# Mutating a minibinder against NADH-quinone oxidoreductase subunit C

The target was NADH-quinone oxidoreductase subunit C from Negativicutes.

Target sequence: MSKQIISSELLLELQTQFSPAVAMIGENNQQALLVDLERLLDVLTRLKNSPEYQFNLLSNLTAVDYLEYFEVVYHLYSLPLKQSVTVKTRCTNDQAHVPSVTALWPSADFQEREVYDLLGIGFTGHPNLRRILMPDDFPEHPLRKAYQFTPNGEKG

Starting binder, 67 residues: NRKDRDAMEYIDSLFQRLEQLEELGGSEELIRNVKELIEIALAILEKRNRKLYRRIVRRVREFFRRR

Folding the sequences together gives this model.
Amino acid sequence: MSKQIISSELLLELQTQFSPAVAMIGENNQQALLVDLERLLDVLTRLKNSPEYQFNLLSNLTAVDYLEYFEVVYHLYSLPLKQSVTVKTRCTNDQAHVPSVTALWPSADFQEREVYDLLGIGFTGHPNLRRILMPDDFPEHPLRKAYQFTPNGEKG
Amino acid sequence: NRKDRDAMEYIDSLFQRLEQLEELGGSEELIRNVKELIEIALAILEKRNRKLYRRIVRRVREFFRRR
Repeated sequence: MSKQIISSELLLELQTQFSPAVAMIGENNQQALLVDLERLLDVLTRLKNSPEYQFNLLSNLTAVDYLEYFEVVYHLYSLPLKQSVTVKTRCTNDQAHVPSVTALWPSADFQEREVYDLLGIGFTGHPNLRRILMPDDFPEHPLRKAYQFTPNGEKG
Repeated sequence: NRKDRDAMEYIDSLFQRLEQLEELGGSEELIRNVKELIEIALAILEKRNRKLYRRIVRRVREFFRRR
């Protein structure tokens, strides 16, 4: 199956509709839509449900810790239209919450639990947000970069 | 028990995610990350329940034999 990214015409339409909440970032095969957190569900809902988009598959959900903020990354695919898009949103790491997308893609259930377990990002509205890899009482989120500071670090 | 059923369901979901990424042209990095999660989840399960681990390993071998 050959990989196709969503056309730049469709991206521009989305960007215009939600202006200024959607920006295109990155180049070539790293291109993505950066979406303001407060508009994330609206944008994802249009990407799933509108006939020109039809992104009915969440192929991967992940997150990146950039120290000052987390970036949550959604890899979407449209089976009917054979196109893909990457969507990103950001939250501060001291207010690390984004809305759950399990209502849009049931496959997000375990992927959101995975991110919660490892990074401590909350998913508002997830039906059963609990750890899956680490023990329930594990005191830390092991992929957070801030956890790597030692007692002898720059801040005592 | 519930944690064993959770682990089995999670591992099944990882294999489904891996299959989708391979069929749809996911990046090598994404595919590698899911394979690593499968290895971690299997290692955790082996430590807790060796009998269930053997059944899951058998499913994994059948999955990769078809590939």

All structures and binding effects described here were computed rather than measured.

## D6A

Variant D6A had a much lower predicted affinity than the starting design, which served as the reference. Asp6, on the binder's first helix, had formed salt bridges with target Arg113 and Arg130. Alanine only grazed target Phe110, and binder Ser13 also lost its packing against that ring. Removing the counter-charge from a basic patch was the likely cost.

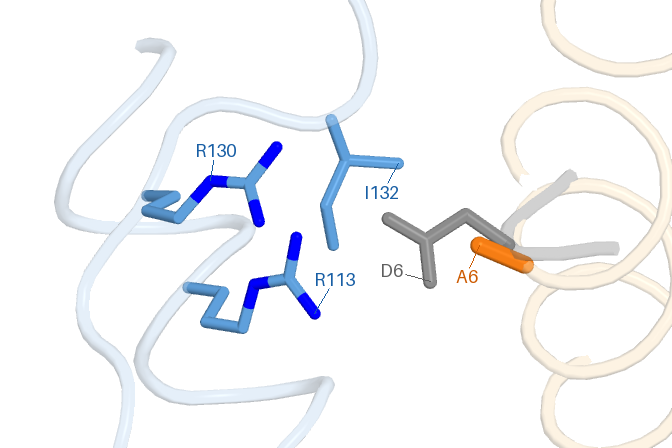
D6A near target Arg113, Arg130 and Ile132, with the old side chain gray, the new one orange and target residues blue. Each close-up shows one of several predicted models, with close polar atoms joined by dashes; the description keeps to bonds found in a majority of the models.

## Y10I

The sequence containing Y10I was predicted to bind far more loosely. Tyr10, on the first helix, had lain against target Phe110, Ile132 and Leu133 while hydrogen-bonding to target Glu114. The variant could not be placed reliably on the target. Isoleucine is greasy but has neither the ring nor the hydroxyl, which suggested that hydrophobicity alone was insufficient here.

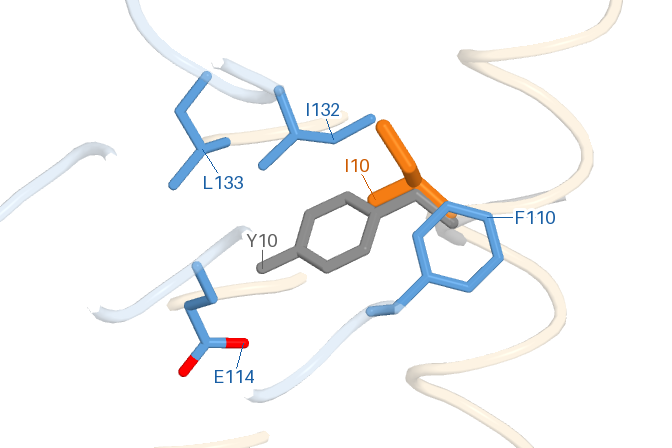
Y10I laid onto the reference pose, with target Phe110, Glu114, Ile132 and Leu133.

## K3G + E9K + L30K

With K3G + E9K + L30K, modelled affinity fell sharply, and no trustworthy binding mode emerged. In the reference, binder Lys3 had paired with target Asp136, Glu9 had rested on target Phe110, and Leu30, on the second helix, had leaned on target His75. The variant removed a salt bridge, reversed a charge and put a charge at a packing site, so the blame could not be apportioned.

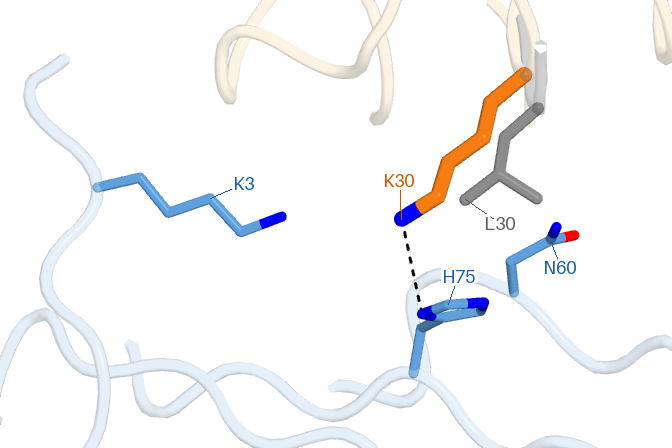
L30K with target Lys3, Asn60 and His75.

## L14R

Versus the reference, L14R was predicted to be the weaker binder. Leu14, on the first helix, had only brushed target Glu114. Arginine formed a salt bridge with it, hydrogen-bonded to target Asn60 and packed against target Gln111. However, the binder shifted, and its Arg17 lost hold of Gln111. The new arginine may have competed for a site that Arg17 already served.

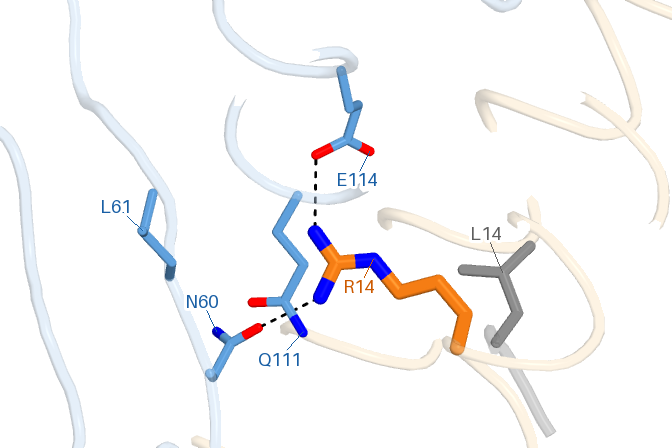
L14R with target Asn60, Leu61, Gln111 and Glu114.

## L24I

L24I was a predicted gain for binding and became the reference. Near the end of the first helix, Leu24 had packed against target Met1 and Tyr77; isoleucine kept Tyr77 and exchanged Met1 for target Leu57. Its branching near the backbone probably suited this hydrophobic surface better. Elsewhere, binder Asp6 settled against target Ile132, and binder Arg17 gave up its hydrogen bond to target Gln111.

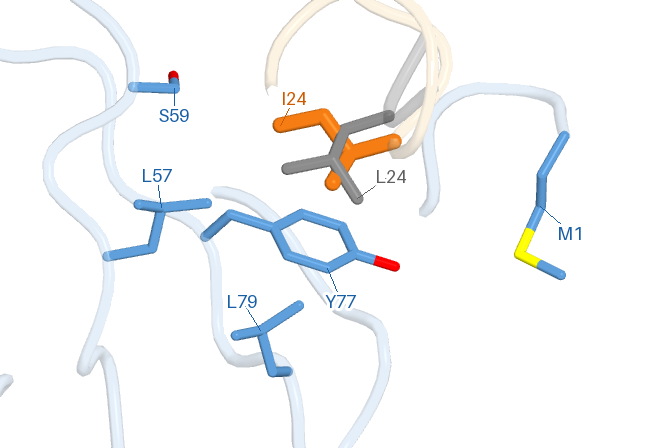
L24I with target Met1, Leu57, Ser59, Tyr77 and Leu79.

## N49Y

The N49Y variant's modelled grip was looser than that of the reference. Position 49 lay in the loop after the binder's second helix, and neither side chain touched the target consistently. Binder Arg48 gained a hydrogen bond to the backbone of target Leu133, while Asp6 slipped off target Ile132. These contacts did not explain the loss.

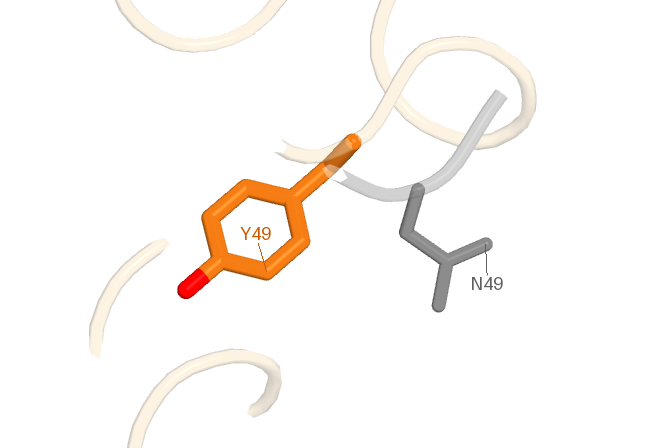
N49Y, with no target residue close enough to be drawn.

## Y10V + L21Q + I24A

Variant Y10V + L21Q + I24A dropped steeply in predicted affinity and had no dependable pose. All three sites lay along the binder's first helix. Valine could not replace the Tyr10 ring or its hydrogen bond to target Glu114, glutamine put a polar group where Leu21 had met target Ser59, and alanine shortened the side chain covering target Leu57 and Tyr77. The result echoed Y10I, though any of the three could have contributed.

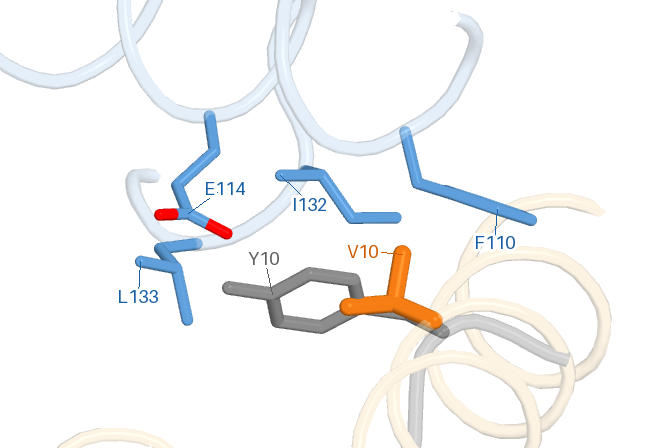
Y10V laid onto the reference pose, with target Phe110, Glu114, Ile132 and Leu133.

## R17S

The sequence containing R17S bound much more loosely in the prediction. From the middle of the first helix, Arg17 had made a salt bridge to target Glu114, hydrogen-bonded to target Asn60 and packed along target Gln111. Serine only skimmed target Ser59 and Gln111. Binder Leu21 and Ile24 also lost their packing on target Ser59 and Leu57, respectively. Arginine's reach and charge apparently anchored this stretch, and new hydrogen bonds from binder Lys3 to the target backbone did not compensate.

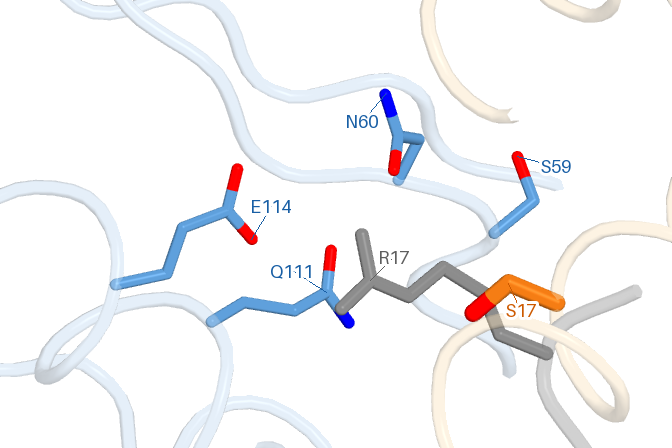
R17S with target Ser59, Asn60, Gln111 and Glu114.

## R17L + I24E + I44L

R17L + I24E + I44L brought a large fall in computed affinity, leaving the binder's placement uncertain. Leucine could not reproduce the polar bonds of Arg17, and glutamate put a charge where Ile24 had met target Leu57 and Tyr77. I44L reshaped a second-helix contact with target Leu133. The first two mutations seemed chemically more disruptive, but their effects were not separated.

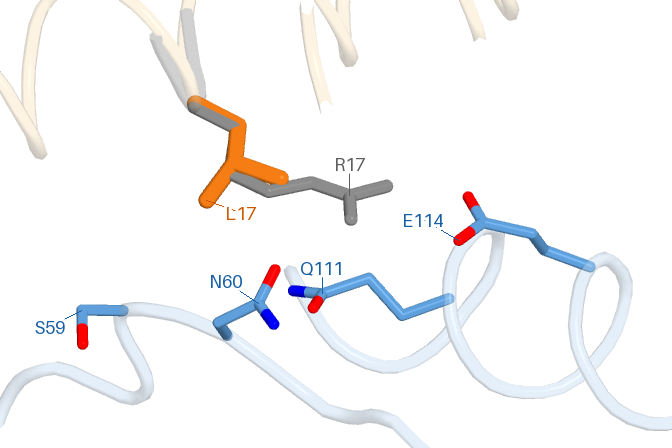
R17L laid onto the reference pose, with target Ser59, Asn60, Gln111 and Glu114.

## Q20T

Versus the reference, Q20T was predicted to be about as good a binder, and it was not carried forward. Gln20, on the first helix, had made only glancing contact with target Leu57. Threonine packed against it, plausibly through its methyl group, while binder Asp6 lost its contact with target Ile132. The position appeared to tolerate either side chain.

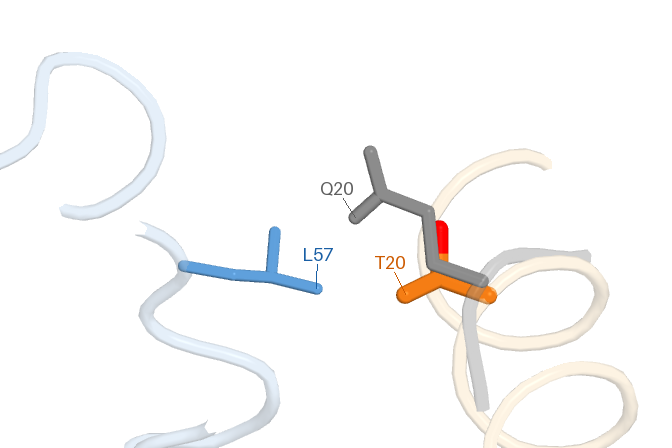
Q20T with target Leu57.

## D6G + I24S + L30E

D6G + I24S + L30E was a predicted loss for binding. Glycine gave up the salt bridges from binder Asp6 to target Arg113 and Arg130, and the binder moved. Its Ser24 hydrogen-bonded to target His75 instead of covering Leu57 and Tyr77, while its Glu30 hydrogen-bonded to target Thr62 and His75. Binder Glu9 and Tyr10 came away from target Phe110 and Ile132, respectively. The new polar bonds seemingly did not repay the lost ion pairs and packing.

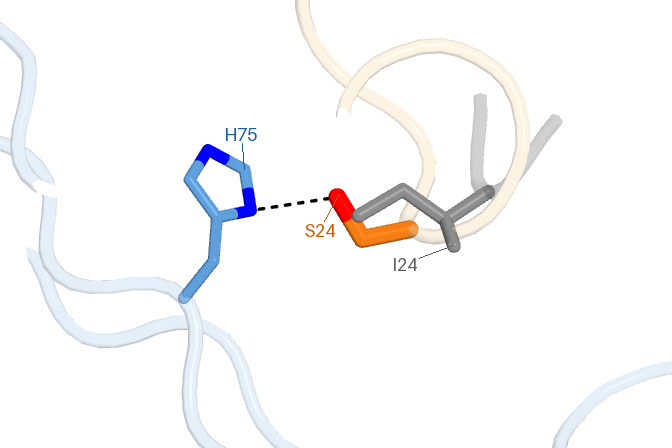
I24S with target His75, the reference binder laid onto the new pose.

## R2F + D6L + E23I

The predicted grip of R2F + D6L + E23I was looser than before. On the first helix, phenylalanine removed a possible repulsion between binder Arg2 and target Arg130, but found no lasting contact. Position 23 had none before or after. Leu6 packed against target Phe110 at the expense of the aspartate's salt bridges. As with D6A, losing the acid was a plausible cause, although it was not isolated here.

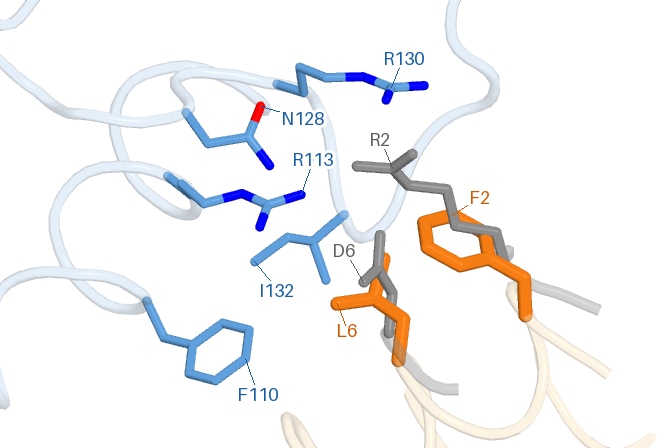
D6L and R2F with target Phe110, Arg113, Asn128, Arg130 and Ile132.

## A7V + E9A + Y10K

Variant A7V + E9A + Y10K had greatly reduced predicted affinity and no convincing docked structure. On the first helix, valine enlarged a residue that had just reached target Ile132, and alanine trimmed one that had rested on target Phe110. Lysine might in principle have paired with target Glu114, but it lacked the flat face of binder Tyr10. Losing that ring was again a likely contributor.

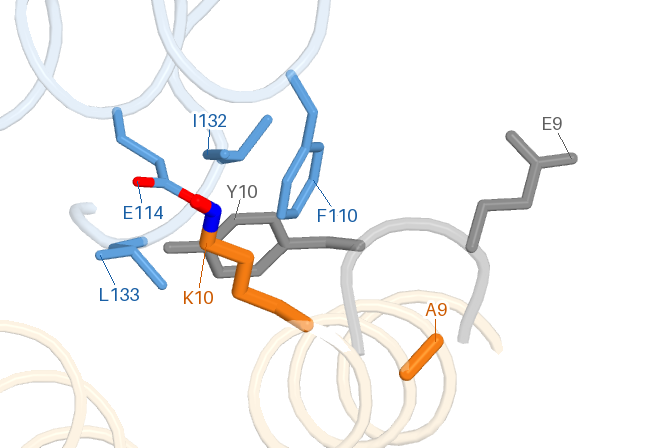
Y10K and E9A with target Phe110, Glu114, Ile132 and Leu133.

## L21F + R48F + R61E

The sequence containing L21F + R48F + R61E was predicted to bind far more tightly and became the reference. Binder Phe21 kept the leucine's contact with target Ser59 and extended to Asn60. At the end of the second helix, Arg48 had made no lasting contact, whereas phenylalanine packed against target Met134, Pro135 and Phe138, a nonpolar patch well suited to a ring. Position 61, on the third helix, stayed clear of the target.

Elsewhere, binder Ile40 met target Leu143, and binder Lys3 hydrogen-bonded to the backbone of target Arg131 and Met134. The broader packing offered a reasonable explanation, but none of the three mutations was tested alone.

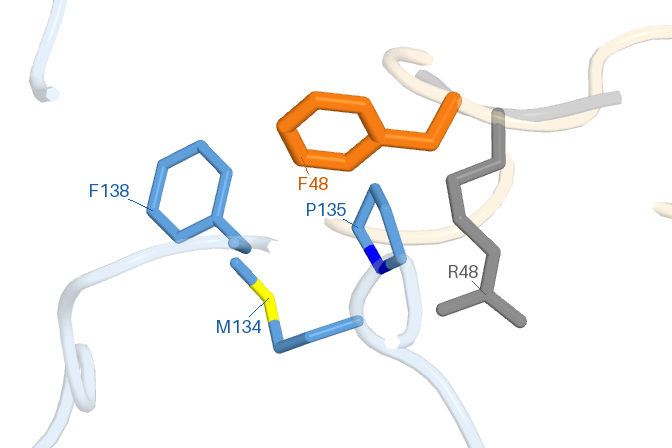
R48F with target Met134, Pro135 and Phe138, the previous reference laid onto the new pose.

## Y10H

With Y10H, computed affinity fell. Histidine retained the binder's packing against target Phe110, Glu114, Ile132 and Leu133, but lost the hydrogen bond to Glu114. Unlike the variants with isoleucine, valine or lysine here, this one kept a defined pose, although it began from a reference with stronger predicted binding. The pattern suggested that a ring supported the packing and that tyrosine's hydroxyl added to it.

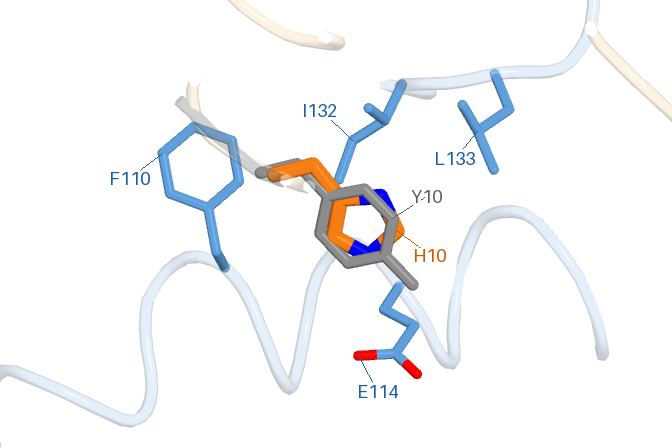
Y10H with target Phe110, Glu114, Ile132 and Leu133.

## S13T + Q20T + K47R

Versus the reference, S13T + Q20T + K47R was predicted to be the stronger binder, and it was kept. Binder Thr13, with its extra methyl, packed against target Phe110, which serine had only grazed. Thr20 lightly touched target Leu57 and Ser59, where glutamine had by now packed on Leu57. On the second helix, Arg47 kept the lysine's marginal contacts with target Glu154 and Lys155 and also brushed Phe138 and Tyr147. Q20T alone had been neutral earlier, hinting at the other two mutations without settling the credit.

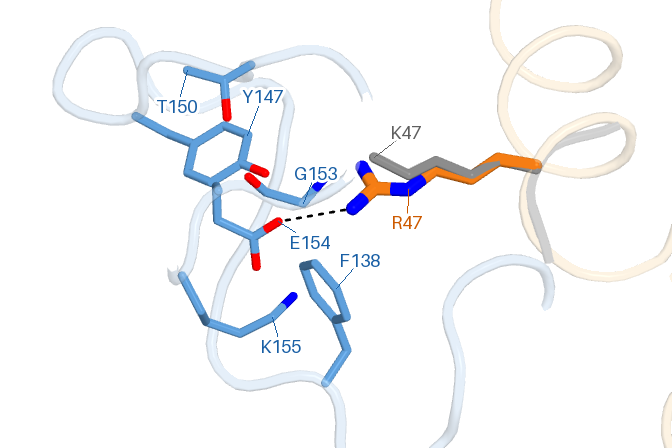
K47R with target Phe138, Tyr147, Thr150, Gly153, Glu154 and Lys155.

## The resulting design

The best design carried S13T + Q20T + L21F + L24I + K47R + R48F + R61E. Its predicted binding was far stronger than that of the starting design, and its interface was modelled with confidence.

Sequence: NRKDRDAMEYIDTLFQRLETFEEIGGSEELIRNVKELIEIALAILERFNRKLYRRIVRRVEEFFRRR

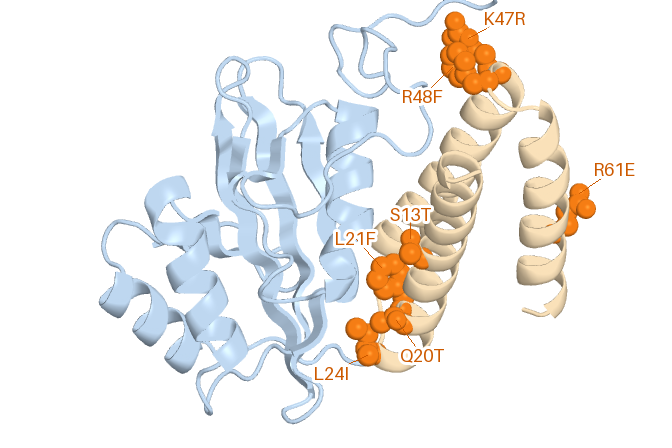
The final complex, with the target pale blue, the binder pale orange and the mutated side chains as orange spheres.

## What this target wanted from a binder

The predictions favored three anchors on the binder's first helix. These were an acid at position 6 facing target Arg113 and Arg130, tyrosine at 10 packing among target Phe110, Ile132 and Leu133, and arginine at 17 reaching target Asn60 and Gln111. The tyrosine and arginine both bonded to target Glu114.

Around them, the predictions favored nonpolar packing. The clearest case was isoleucine at binder position 24, against target Leu57 and Tyr77. Phenylalanine at 21 over target Ser59 and Asn60, phenylalanine at 48 against target Met134, Pro135 and Phe138, and threonine at 13 on target Phe110 were supported only in combinations.

They disfavored removing any anchor or adding a second arginine at binder position 14. Combinations with small or polar residues at 24 also fared poorly, and extra hydrogen bonds did not improve predicted binding when established contacts were lost along the way.